Researcher: The target is the molybdopterin synthase sulfur carrier subunit from bacteria.
Target sequence: MTITVQFFALLRDRAGVGETKVSLPDGMTVEQAVDRLTAQFPAIVGAVSRIAFAVNREYADGQTILHDGDELALIPPVSGG
Starting antibody Fv, each chain numbered sequentially from its first residue: VH: QVQLVQSGAEVKKPGSSVKVSCKASGGSISDYSISWVRQAPGQGLEWMGWIIPIIGMTNYAQKFQGRVIITADESSNTAYMELNSLKSEDTAVYYCAKDEIERVEEPYAIAKGILDIWGQGTMVTVSS VL: DIVLTQTPLSLPVSLGDQASISCRSSQSLLDSDGDNDLHWYLQKPGQSPKLLIYKASNRASGVPDRFSGSGSGTDFTLKISRVEAEDLGVYFCSQINRYQRYTFGAGTKLELK

Predicted starting complex, target first:
């Protein structure tokens, strides 16, 4: 399956892109997808433990199963109040 | 001051659905997160999910995923919670409650985690 | 999900007593701004819950100063310096996690001896 991954704020800076397409085995969870993303974008490793996730603009957790064409947003903590 | 007024008590049969309304006054639901929390008789509080109407985002507790649908109608300033496939274990008082939101980066916003105004509750009884 | 463990589950008191209620979190609730994102609610008999304390130690509007919250990280305490009859009911702690999901403690029932 192919998903679209969106990086926001400090994650965008660390990844060097705001959006990328990723090919994954069918039936992967958000947590498993993030593990693969840390391999492709090593600079995000230190930030991913504190982020929220959204799948198709609905907040999700690490156990949420991804499907072909899904949009996965990596949403870091809000800075500055 | 914001107030939340819920629809009246309901008696339902197993396998049916219920839709509870939560109308806001003194403020716009577009400015808030609206959560739904239930309380079975003699039990504690159980969060079901929330909606942030201005961005159309929802979030559901895993236990209720696939059974609960939370919606909002900004024109009537009303949020709704629909619970499907009712069982006797779903007998509870259902509360709506508001939380402030914080913008992260468009289109995303998050709830602050502080349920500062609660509705009066809606008793839903599921019995044959 | 984050587990909130309240103790005691039942707290019998006489009017005028000091009361102390504990909430322990399975993970730290200290956020990046240095705030502890732990909140307290009181549900009086037959009523909906009402916000009492937010961010561990801040009293909500209209809450008397005999209520105080304290704690940091994983351990939090709600104190009532002199219990009055209108303070009777069930006290719940709550939090919202990084996945934007709320959890509540099981509640502490404050009741007369």
């Amino acid at each position: 399956m192919t998903i679209t991954v969106q990086f926001f704020a400090l994650l965008r800076d660390r990844a060097g892109v705001g959006e990328t397409k990723v090919s994954l085995p069918d039936g992967m969870t958000v947590e498993q997808a993030v593990d693969r993303l840390t391999a492709q974008f090593p600079a995000i490793v230190g930030a991913v433990s504190r982020i929220a996730f959204a799948v198709n603009r609905e907040y999700a957790d690490g156990q949420t199963i991804l499907h072909d064409g899904d949009e996965l947003a990596l949403i870091p903590p809000v800075s500055g109040g | 001051q914001v107030q939340l007024v819920q629809s009246g008590a309901e008696v339902k049969k197993p396998g049916s659905s219920v839709k509870v309304s939560c109308k806001a006054s003194g403020g716009s639901i577009s400015d808030y997160s609206i959560s739904w929390v239930r309380q079975a008789p003699g039990q504690g509080l159980e969060w079901m999910g929330w909606i942030i109407p201005i961005i159309g985002m929802t979030n559901y507790a895993q236990k209720f995923q696939g059974r609960v649908i939370i919606t909002a109608d900004e024109s009537s300033n009303t949020a709704y919670m629909e619970l499907n496939s009712l069982k006797s274990e779903d007998t509870a008082v259902y509360y709506c409650a508001k939380d402030e939101i914080e913008r992260v980066e468009e289109p995303y916003a998050i709830a602050k985690g502080i349920l500062d105004i609660w509705g009066q509750g809606t008793m839903v009884t599921v019995s044959s | 999900d984050i587990v909130l463990t309240q103790t005691p589950l039942s707290l019998p008191v006489s009017l005028g007593d000091q009361a102390s209620i504990s909430c322990r979190s399975s993970q730290s609730l200290l956020d990046s701004d240095g705030d502890n994102d732990l909140h307290w609610y009181l549900q009086k008999p037959g009523q909906s819950p009402k916000l009492l304390i937010y961010k561990a130690s801040n009293r909500a509007s209209g809450v008397p100063d005999r209520f105080s919250g304290s704690g940091s990280g994983t351990d939090f305490t709600l104190k009532i310096s002199r219990v009055e009859a209108e303070d009777l009911g069930v006290y719940f702690c709550s939090q919202i996690n990084r996945y934007q999901r709320y959890t509540f403690g099981a509640g502490t029932k404050l009741e007369l001896k």
The structures and binding outcomes discussed here are all computed from modelled complexes of target and binder; none is measured.

Does the light p.Asp33Arg variant bind the target less well than the starting design?

Modeller: No, it is predicted to bind about as well, so the starting design stays the working design. Light Asp33 sits in CDR-L1, where it only grazes the target's Gly80 and Gly81. Arg33 reaches further: its side chain hydrogen-bonds to the backbone of the target's Val78 and rests against Ser79. Perhaps these contacts at the target's tail add little because the rest of the interface already holds the complex.

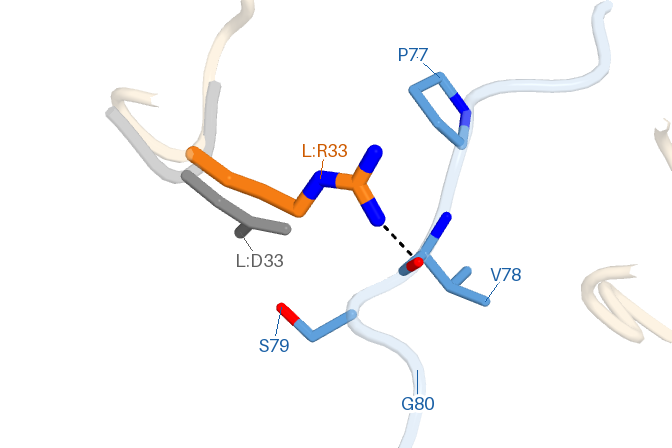
Light p.Asp33Arg, with the old side chain in gray, the new one in orange and the target's Pro77, Val78, Ser79 and Gly80 in blue. These views use one predicted model apiece and draw its polar contacts as dashes; the text follows the consensus of the predictions, so the two can differ.

Researcher: Say whether heavy p.Tyr108Asn raises binding.

Modeller: It doesn't; predicted binding is worse, and Tyr108 stays. This CDR-H3 residue lays its ring over the target's Phe8, Ala54, Ala73 and Ile75, a largely greasy surface. The variant's placement is too uncertain to read new contacts from. Asparagine is smaller, polar and has no ring, so it probably cannot cover that surface as tyrosine does.

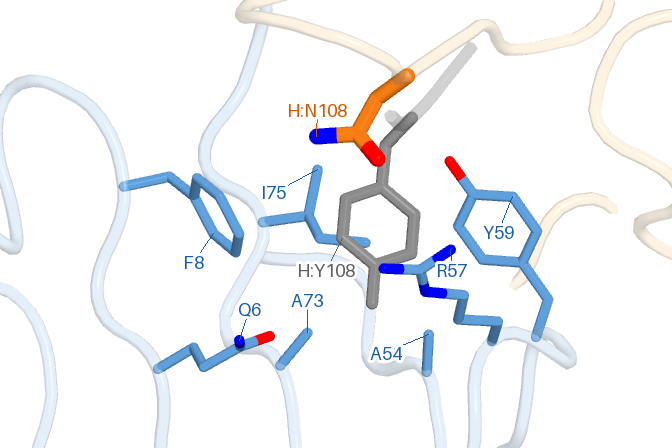
Heavy p.Tyr108Asn, shown with the target's Gln6, Phe8, Ala54, Arg57, Tyr59, Ala73 and Ile75.

Researcher: So if I introduce heavy p.Asn59Ile, does binding go down?

Modeller: Yes, it is predicted to drop, and Asn59 is kept. In CDR-H2, Asn59 lies against the ring of the target's Tyr59. Isoleucine swaps a polar side chain for a greasy, branched one, but the model gives it no reliable position. The contacts therefore don't say why binding suffers.

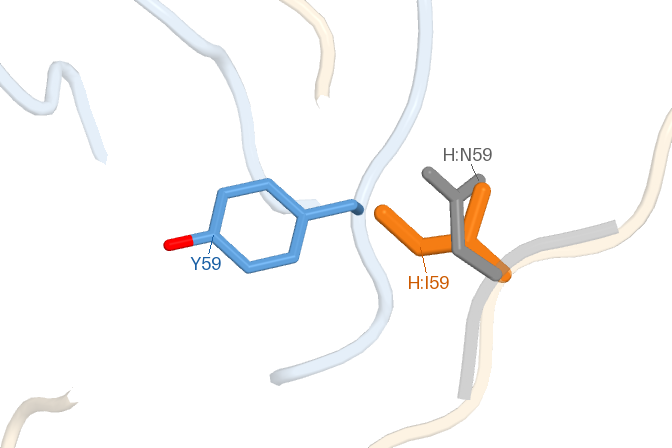
Heavy p.Asn59Ile, shown with the target's Tyr59.

Researcher: Is binding impaired by heavy p.Val104Ala?

Modeller: Yes, the prediction is weaker binding, so Val104 remains. It is a CDR-H3 residue in contact with the target's Ile75 and Val78, greasy against greasy. The variant's pose can't be trusted in detail, but alanine is a smaller side chain and likely buries less of that surface.

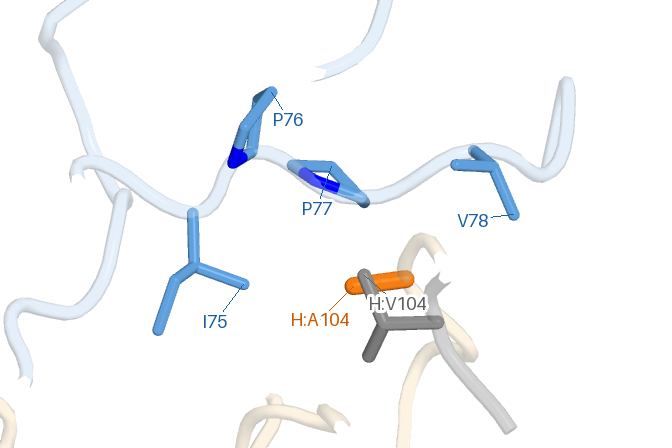
Heavy p.Val104Ala, shown with the target's Ile75, Pro76, Pro77 and Val78.

Researcher: Could heavy p.Glu105Leu boost the binder's affinity for the target?

Modeller: No, it is predicted to reduce it, and the working design keeps Glu105. From CDR-H3, this glutamate forms a salt bridge with the target's Arg12, hydrogen-bonds to the backbone of Ala9 and touches Phe8. Leucine might still suit Phe8, but it has no charge to offer Arg12, which is the likeliest reason for the loss. Its own contacts can't be read with confidence.

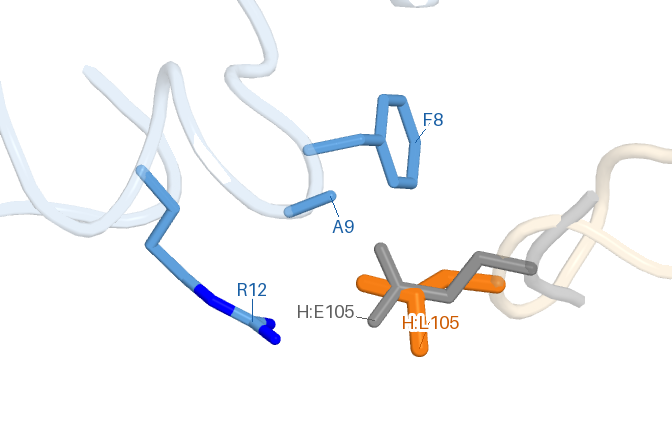
Heavy p.Glu105Leu, shown with the target's Phe8, Ala9 and Arg12.

Researcher: Does the light p.Arg98His variant bind less well than the working design?

Modeller: No, it is predicted to bind better, and His98 is carried forward. In CDR-L3, Arg98 makes side-chain hydrogen bonds to the backbone of the target's Val48, Ser49 and Ile51 and lies against Ser49 and Arg50. His98 gives up those bonds and settles on Arg50 and Ile51. A plausible reason is charge: histidine is usually less positive than arginine, so it should sit more easily beside the target's own Arg50. Elsewhere, heavy Gln65 gains a hydrogen bond to the target's Glu58.

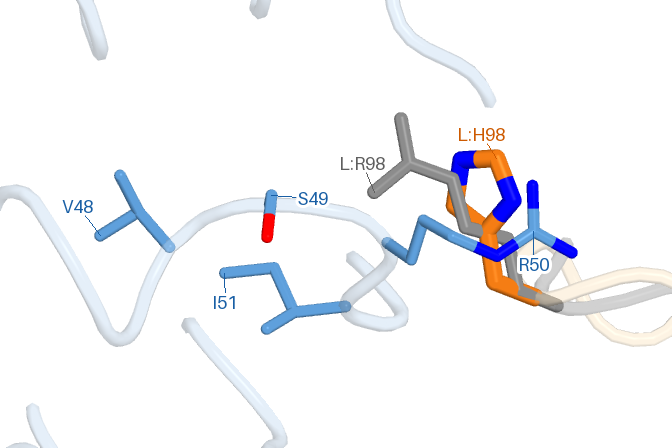
Light p.Arg98His, shown with the target's Val48, Ser49, Arg50 and Ile51.

Researcher: With His98 in place, say whether heavy p.Met57Lys raises binding.

Modeller: It doesn't; predicted binding is lower, so Met57 stays. Met57, in CDR-H2, spans the target's Arg57, Glu58 and Tyr59, whereas Lys57 keeps only Tyr59. The whole pose moves. Heavy Glu102 gains a salt bridge with the target's Arg50 and a contact with Pro77, and heavy Val104 reaches Pro76. In exchange, heavy Thr58, Asn59 and Gln65 lose their contacts with Tyr59 or Glu58. The new contacts apparently don't repay what is lost.

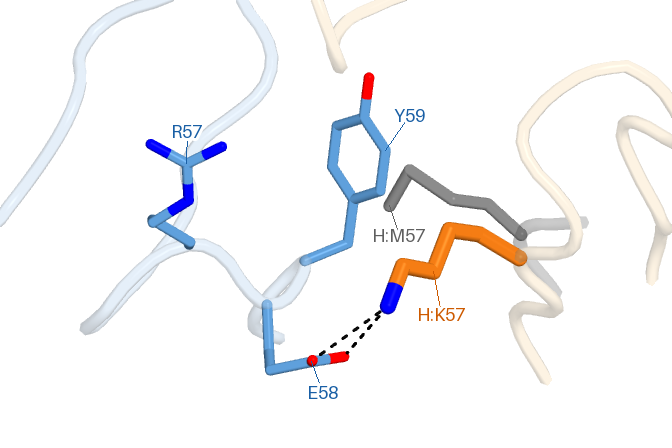
Heavy p.Met57Lys, shown with the target's Arg57, Glu58 and Tyr59.

Researcher: So if I introduce light p.Asn97Asp, does binding go down?

Modeller: Yes, a drop is predicted, and Asn97 is retained. This CDR-L3 residue has no lasting contact with the target, either as asparagine or as aspartate. The edit adds a negative charge next to His98, but the modelled contacts don't explain the result.

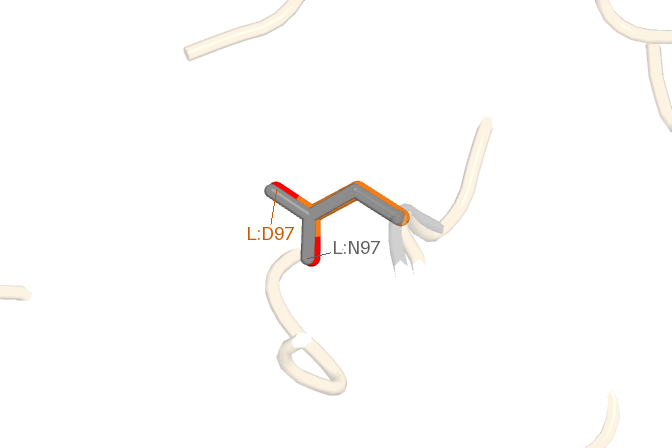
Light p.Asn97Asp, with no target residue close enough to be drawn.

Researcher: Is binding impaired by heavy p.Asn59Met?

Modeller: No, it's predicted to hold steady, though without a gain the working design still keeps Asn59. Met59 remains against the target's Tyr59, as Asn59 does. Around it, the backbone hydrogen bond between heavy Thr58 and Tyr59 disappears, as does the one from heavy Gln65 to Glu58, while light Asp33 gains one to Ser79. Methionine is long and flexible, which may help it stay on the tyrosine ring.

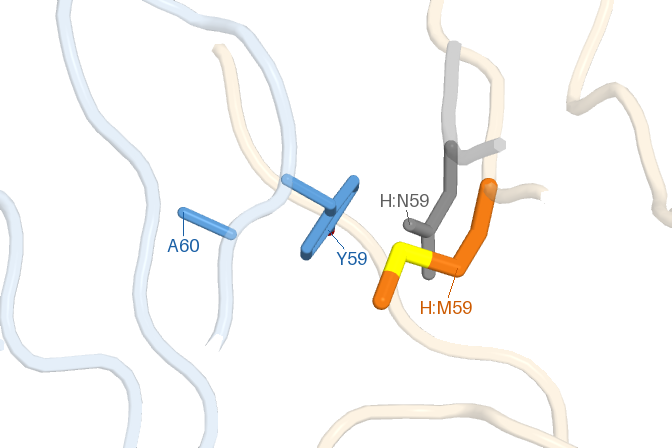
Heavy p.Asn59Met, shown with the target's Tyr59 and Ala60.

Researcher: Could heavy p.Asn59Ile boost affinity now that the working design carries His98?

Modeller: No, it is again predicted to reduce it, and Asn59 stays. This time the contacts are readable: Ile59 has no lasting hold on the target's Tyr59. The pose shifts, heavy Met57 lets go of Arg57 and Glu58, and the Thr58 backbone bond to Tyr59 is lost. Heavy Ile110 meets Pro77 and light Asp37 pairs with Arg50, evidently without making up the difference. Methionine is also greasy yet tolerated, so greasiness alone isn't the problem; isoleucine's branching close to the backbone may be.

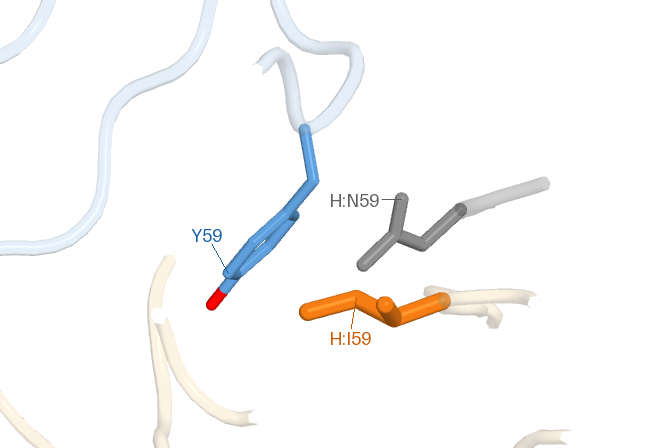
Heavy p.Asn59Ile in the design carrying light His98, shown with the target's Tyr59.

Researcher: Does the variant combining heavy p.Pro107Phe, light p.His98Arg and light p.Arg101Pro bind less well than the working design?

Modeller: Yes, far less well by prediction, and none of the three is kept. Heavy Pro107, in CDR-H3, touches the target's Arg57. In CDR-L3, His98 covers Arg50 and Ile51, and Arg101 forms a salt bridge with Asp61. Proline carries no charge to pair with Asp61, so that loss may contribute. The variant has no dependable pose, though, and the size of the fall can't be assigned to any one edit.

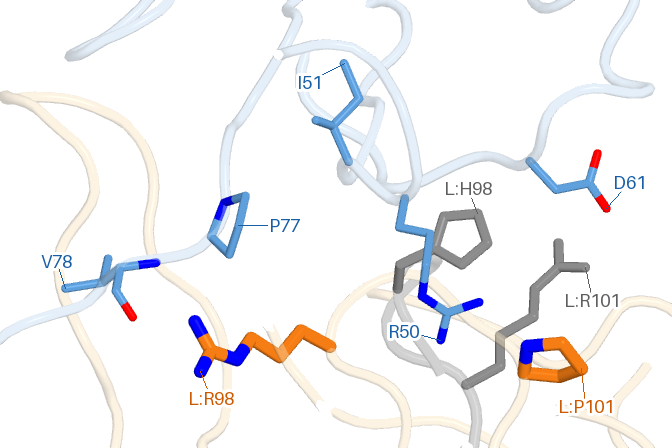
Light p.His98Arg and p.Arg101Pro, shown with the target's Arg50, Ile51, Asp61, Pro77 and Val78.

Researcher: Say whether heavy p.Ile55Trp raises binding.

Modeller: It does, by prediction, and Trp55 joins His98 in the working design. Position 55 is in CDR-H2, yet neither isoleucine nor tryptophan keeps a lasting contact with the target. The one change seen is nearby, where heavy Ile52 now meets the target's Tyr59. Any benefit from Trp55 would have to be indirect, and the contacts don't establish how it arises.

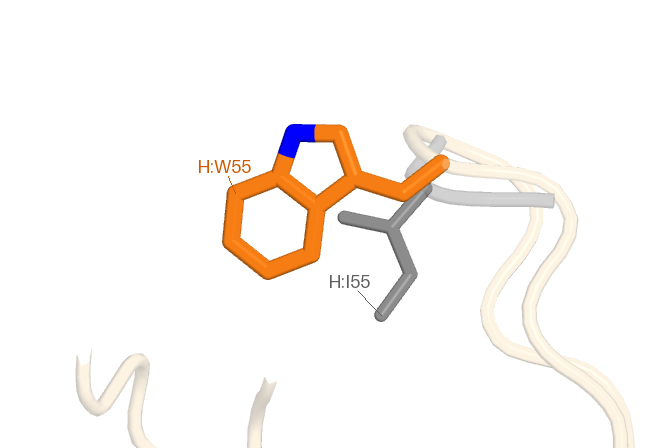
Heavy p.Ile55Trp, with no target residue close enough to be drawn.

Researcher: So if I introduce heavy p.Met57Lys, heavy p.Asn59Met and light p.Asn97Asp together, does binding go down?

Modeller: No, it is predicted to go up, and all three are carried forward. Lys57 now hydrogen-bonds to the backbone of the target's Arg57 as well as lying on Tyr59. Met59 only brushes Tyr59 and Ala60, and Asp97 still has no lasting contact. Heavy Tyr108 extends onto Arg57, and light His98 gains a hydrogen bond to the backbone of Ile51. Against that, contacts from heavy Ile52, Thr58 and Gln65 are lost. Tried singly before Trp55 was present, Lys57 and Asp97 each lower predicted binding and Met59 leaves it level. The gain therefore belongs to the combination in this background, not to any one edit.

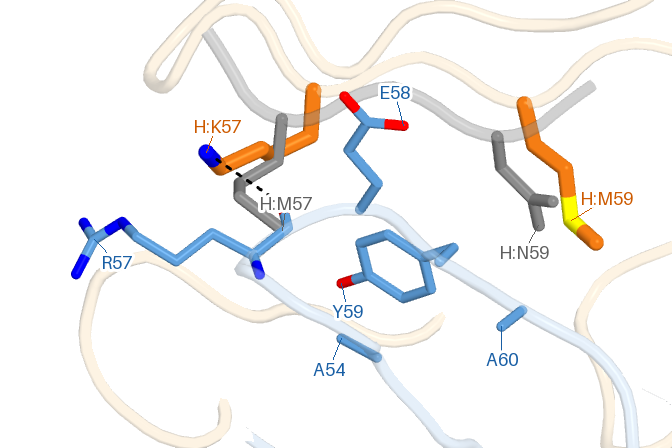
Heavy p.Met57Lys and p.Asn59Met, shown with the target's Ala54, Arg57, Glu58, Tyr59 and Ala60.

Researcher: Is binding impaired by heavy p.Pro107Trp, light p.Ser32Tyr and light p.Gln100Ser together?

Modeller: Yes, severely, according to the prediction, and the working design is unchanged. All three original residues sit at the edge of the contact: heavy Pro107 near the target's Arg57 and Tyr59, light Ser32 in CDR-L1 near Gly80, and light Gln100 in CDR-L3 near Ala52 and Tyr59. Two of the edits bring in large aromatic rings, which may crowd a fit that has little room. With no trustworthy pose, the edits can't be separated.

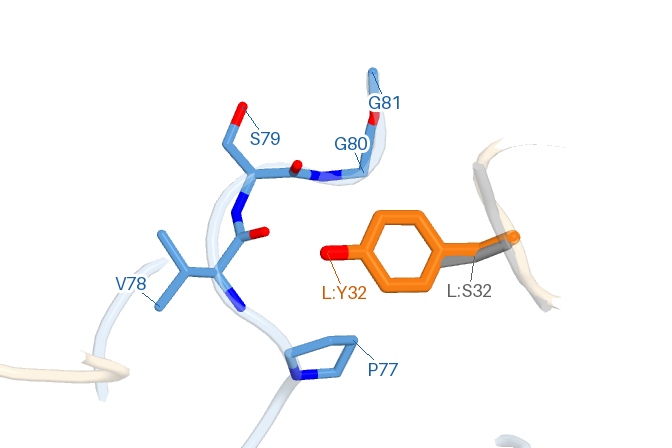
Light p.Ser32Tyr, shown with the target's Pro77, Val78, Ser79, Gly80 and Gly81.

Researcher: Could heavy p.Pro107Trp, heavy p.Ile110Pro and light p.Asp37Glu together boost affinity?

Modeller: No, they are predicted to reduce it, and none is kept. Yet the new residues make plenty of contacts. Trp107 covers the target's Phe8, Ala54, Arg57, Tyr59 and Ile75. Pro110 touches residues from Arg50 to Ala52 and from Ile75 to Pro77, where Ile110 meets only Ile75 and Pro77. In CDR-L1, Glu37 forms a salt bridge with Arg50. But the pose shifts, Tyr108 leaves Phe8 and Ala54, and Lys57 loses its hydrogen bond. Trp107 may be displacing Tyr108 from its surface, though the three edits can't be judged separately.

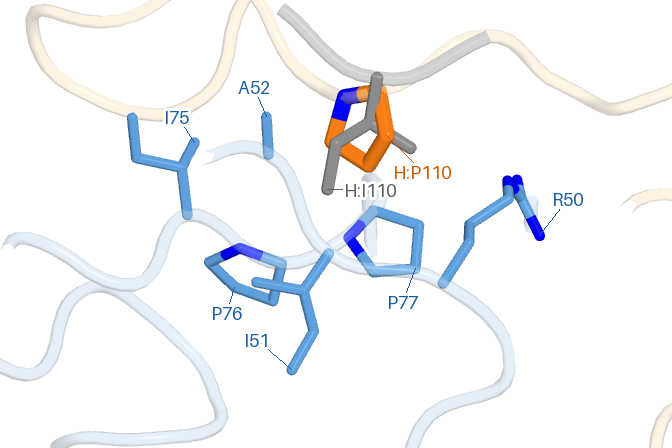
Heavy p.Ile110Pro, shown with the target's Arg50, Ile51, Ala52, Ile75, Pro76 and Pro77.

Researcher: Which design is the overall best, then?

Modeller: The one carrying heavy Trp55, Lys57 and Met59 with light Asp97 and His98. It is predicted to bind far better than the starting design, with moderate confidence in its modelled interface.
Best design: VH: QVQLVQSGAEVKKPGSSVKVSCKASGGSISDYSISWVRQAPGQGLEWMGWIIPIWGKTMYAQKFQGRVIITADESSNTAYMELNSLKSEDTAVYYCAKDEIERVEEPYAIAKGILDIWGQGTMVTVSS VL: DIVLTQTPLSLPVSLGDQASISCRSSQSLLDSDGDNDLHWYLQKPGQSPKLLIYKASNRASGVPDRFSGSGSGTDFTLKISRVEAEDLGVYFCSQIDHYQRYTFGAGTKLELK

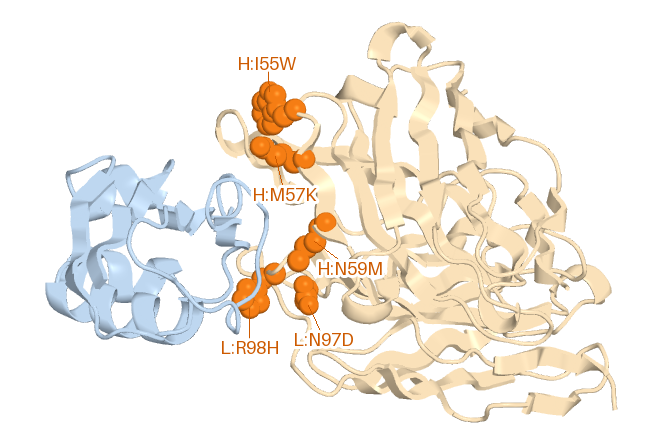
The whole complex, with the target in pale blue, the binder in pale orange and the side chains that differ from the start as orange spheres.

Researcher: What does this target want from a binder?

Modeller: The predictions favor a CDR-H3 that pairs greasy surface with one well-placed charge. Heavy Tyr108 should stay a broad aromatic over the target's Phe8, Ala54, Ala73 and Ile75; asparagine fails there. Heavy Val104 should stay greasy and no smaller, against Ile75 and Val78. Heavy Glu105 should keep its negative charge for Arg12.

The target's Tyr59 is the second anchor, met by heavy Trp50, Lys57 and the backbone of Ala109. At heavy 59, asparagine or methionine is tolerated, while isoleucine is unfavorable both times. Lys57 and light Asp97 are favored only as part of the combination with Met59, so neither is a safe edit alone. Trp55 helps by itself, for reasons the contacts leave open.

On the light chain, histidine is preferred to arginine at 98, beside Arg50 and Ile51. Arg101 is worth keeping opposite Asp61, although its replacement is tested only alongside other edits. Light 33 accepts either aspartate or arginine in the starting design.

Avoid large aromatics at heavy 107: every combination containing one is predicted to do worse, though none isolates that position. And don't count contacts alone, since a variant can gain many and still lose predicted binding when Tyr108 is pulled off its surface.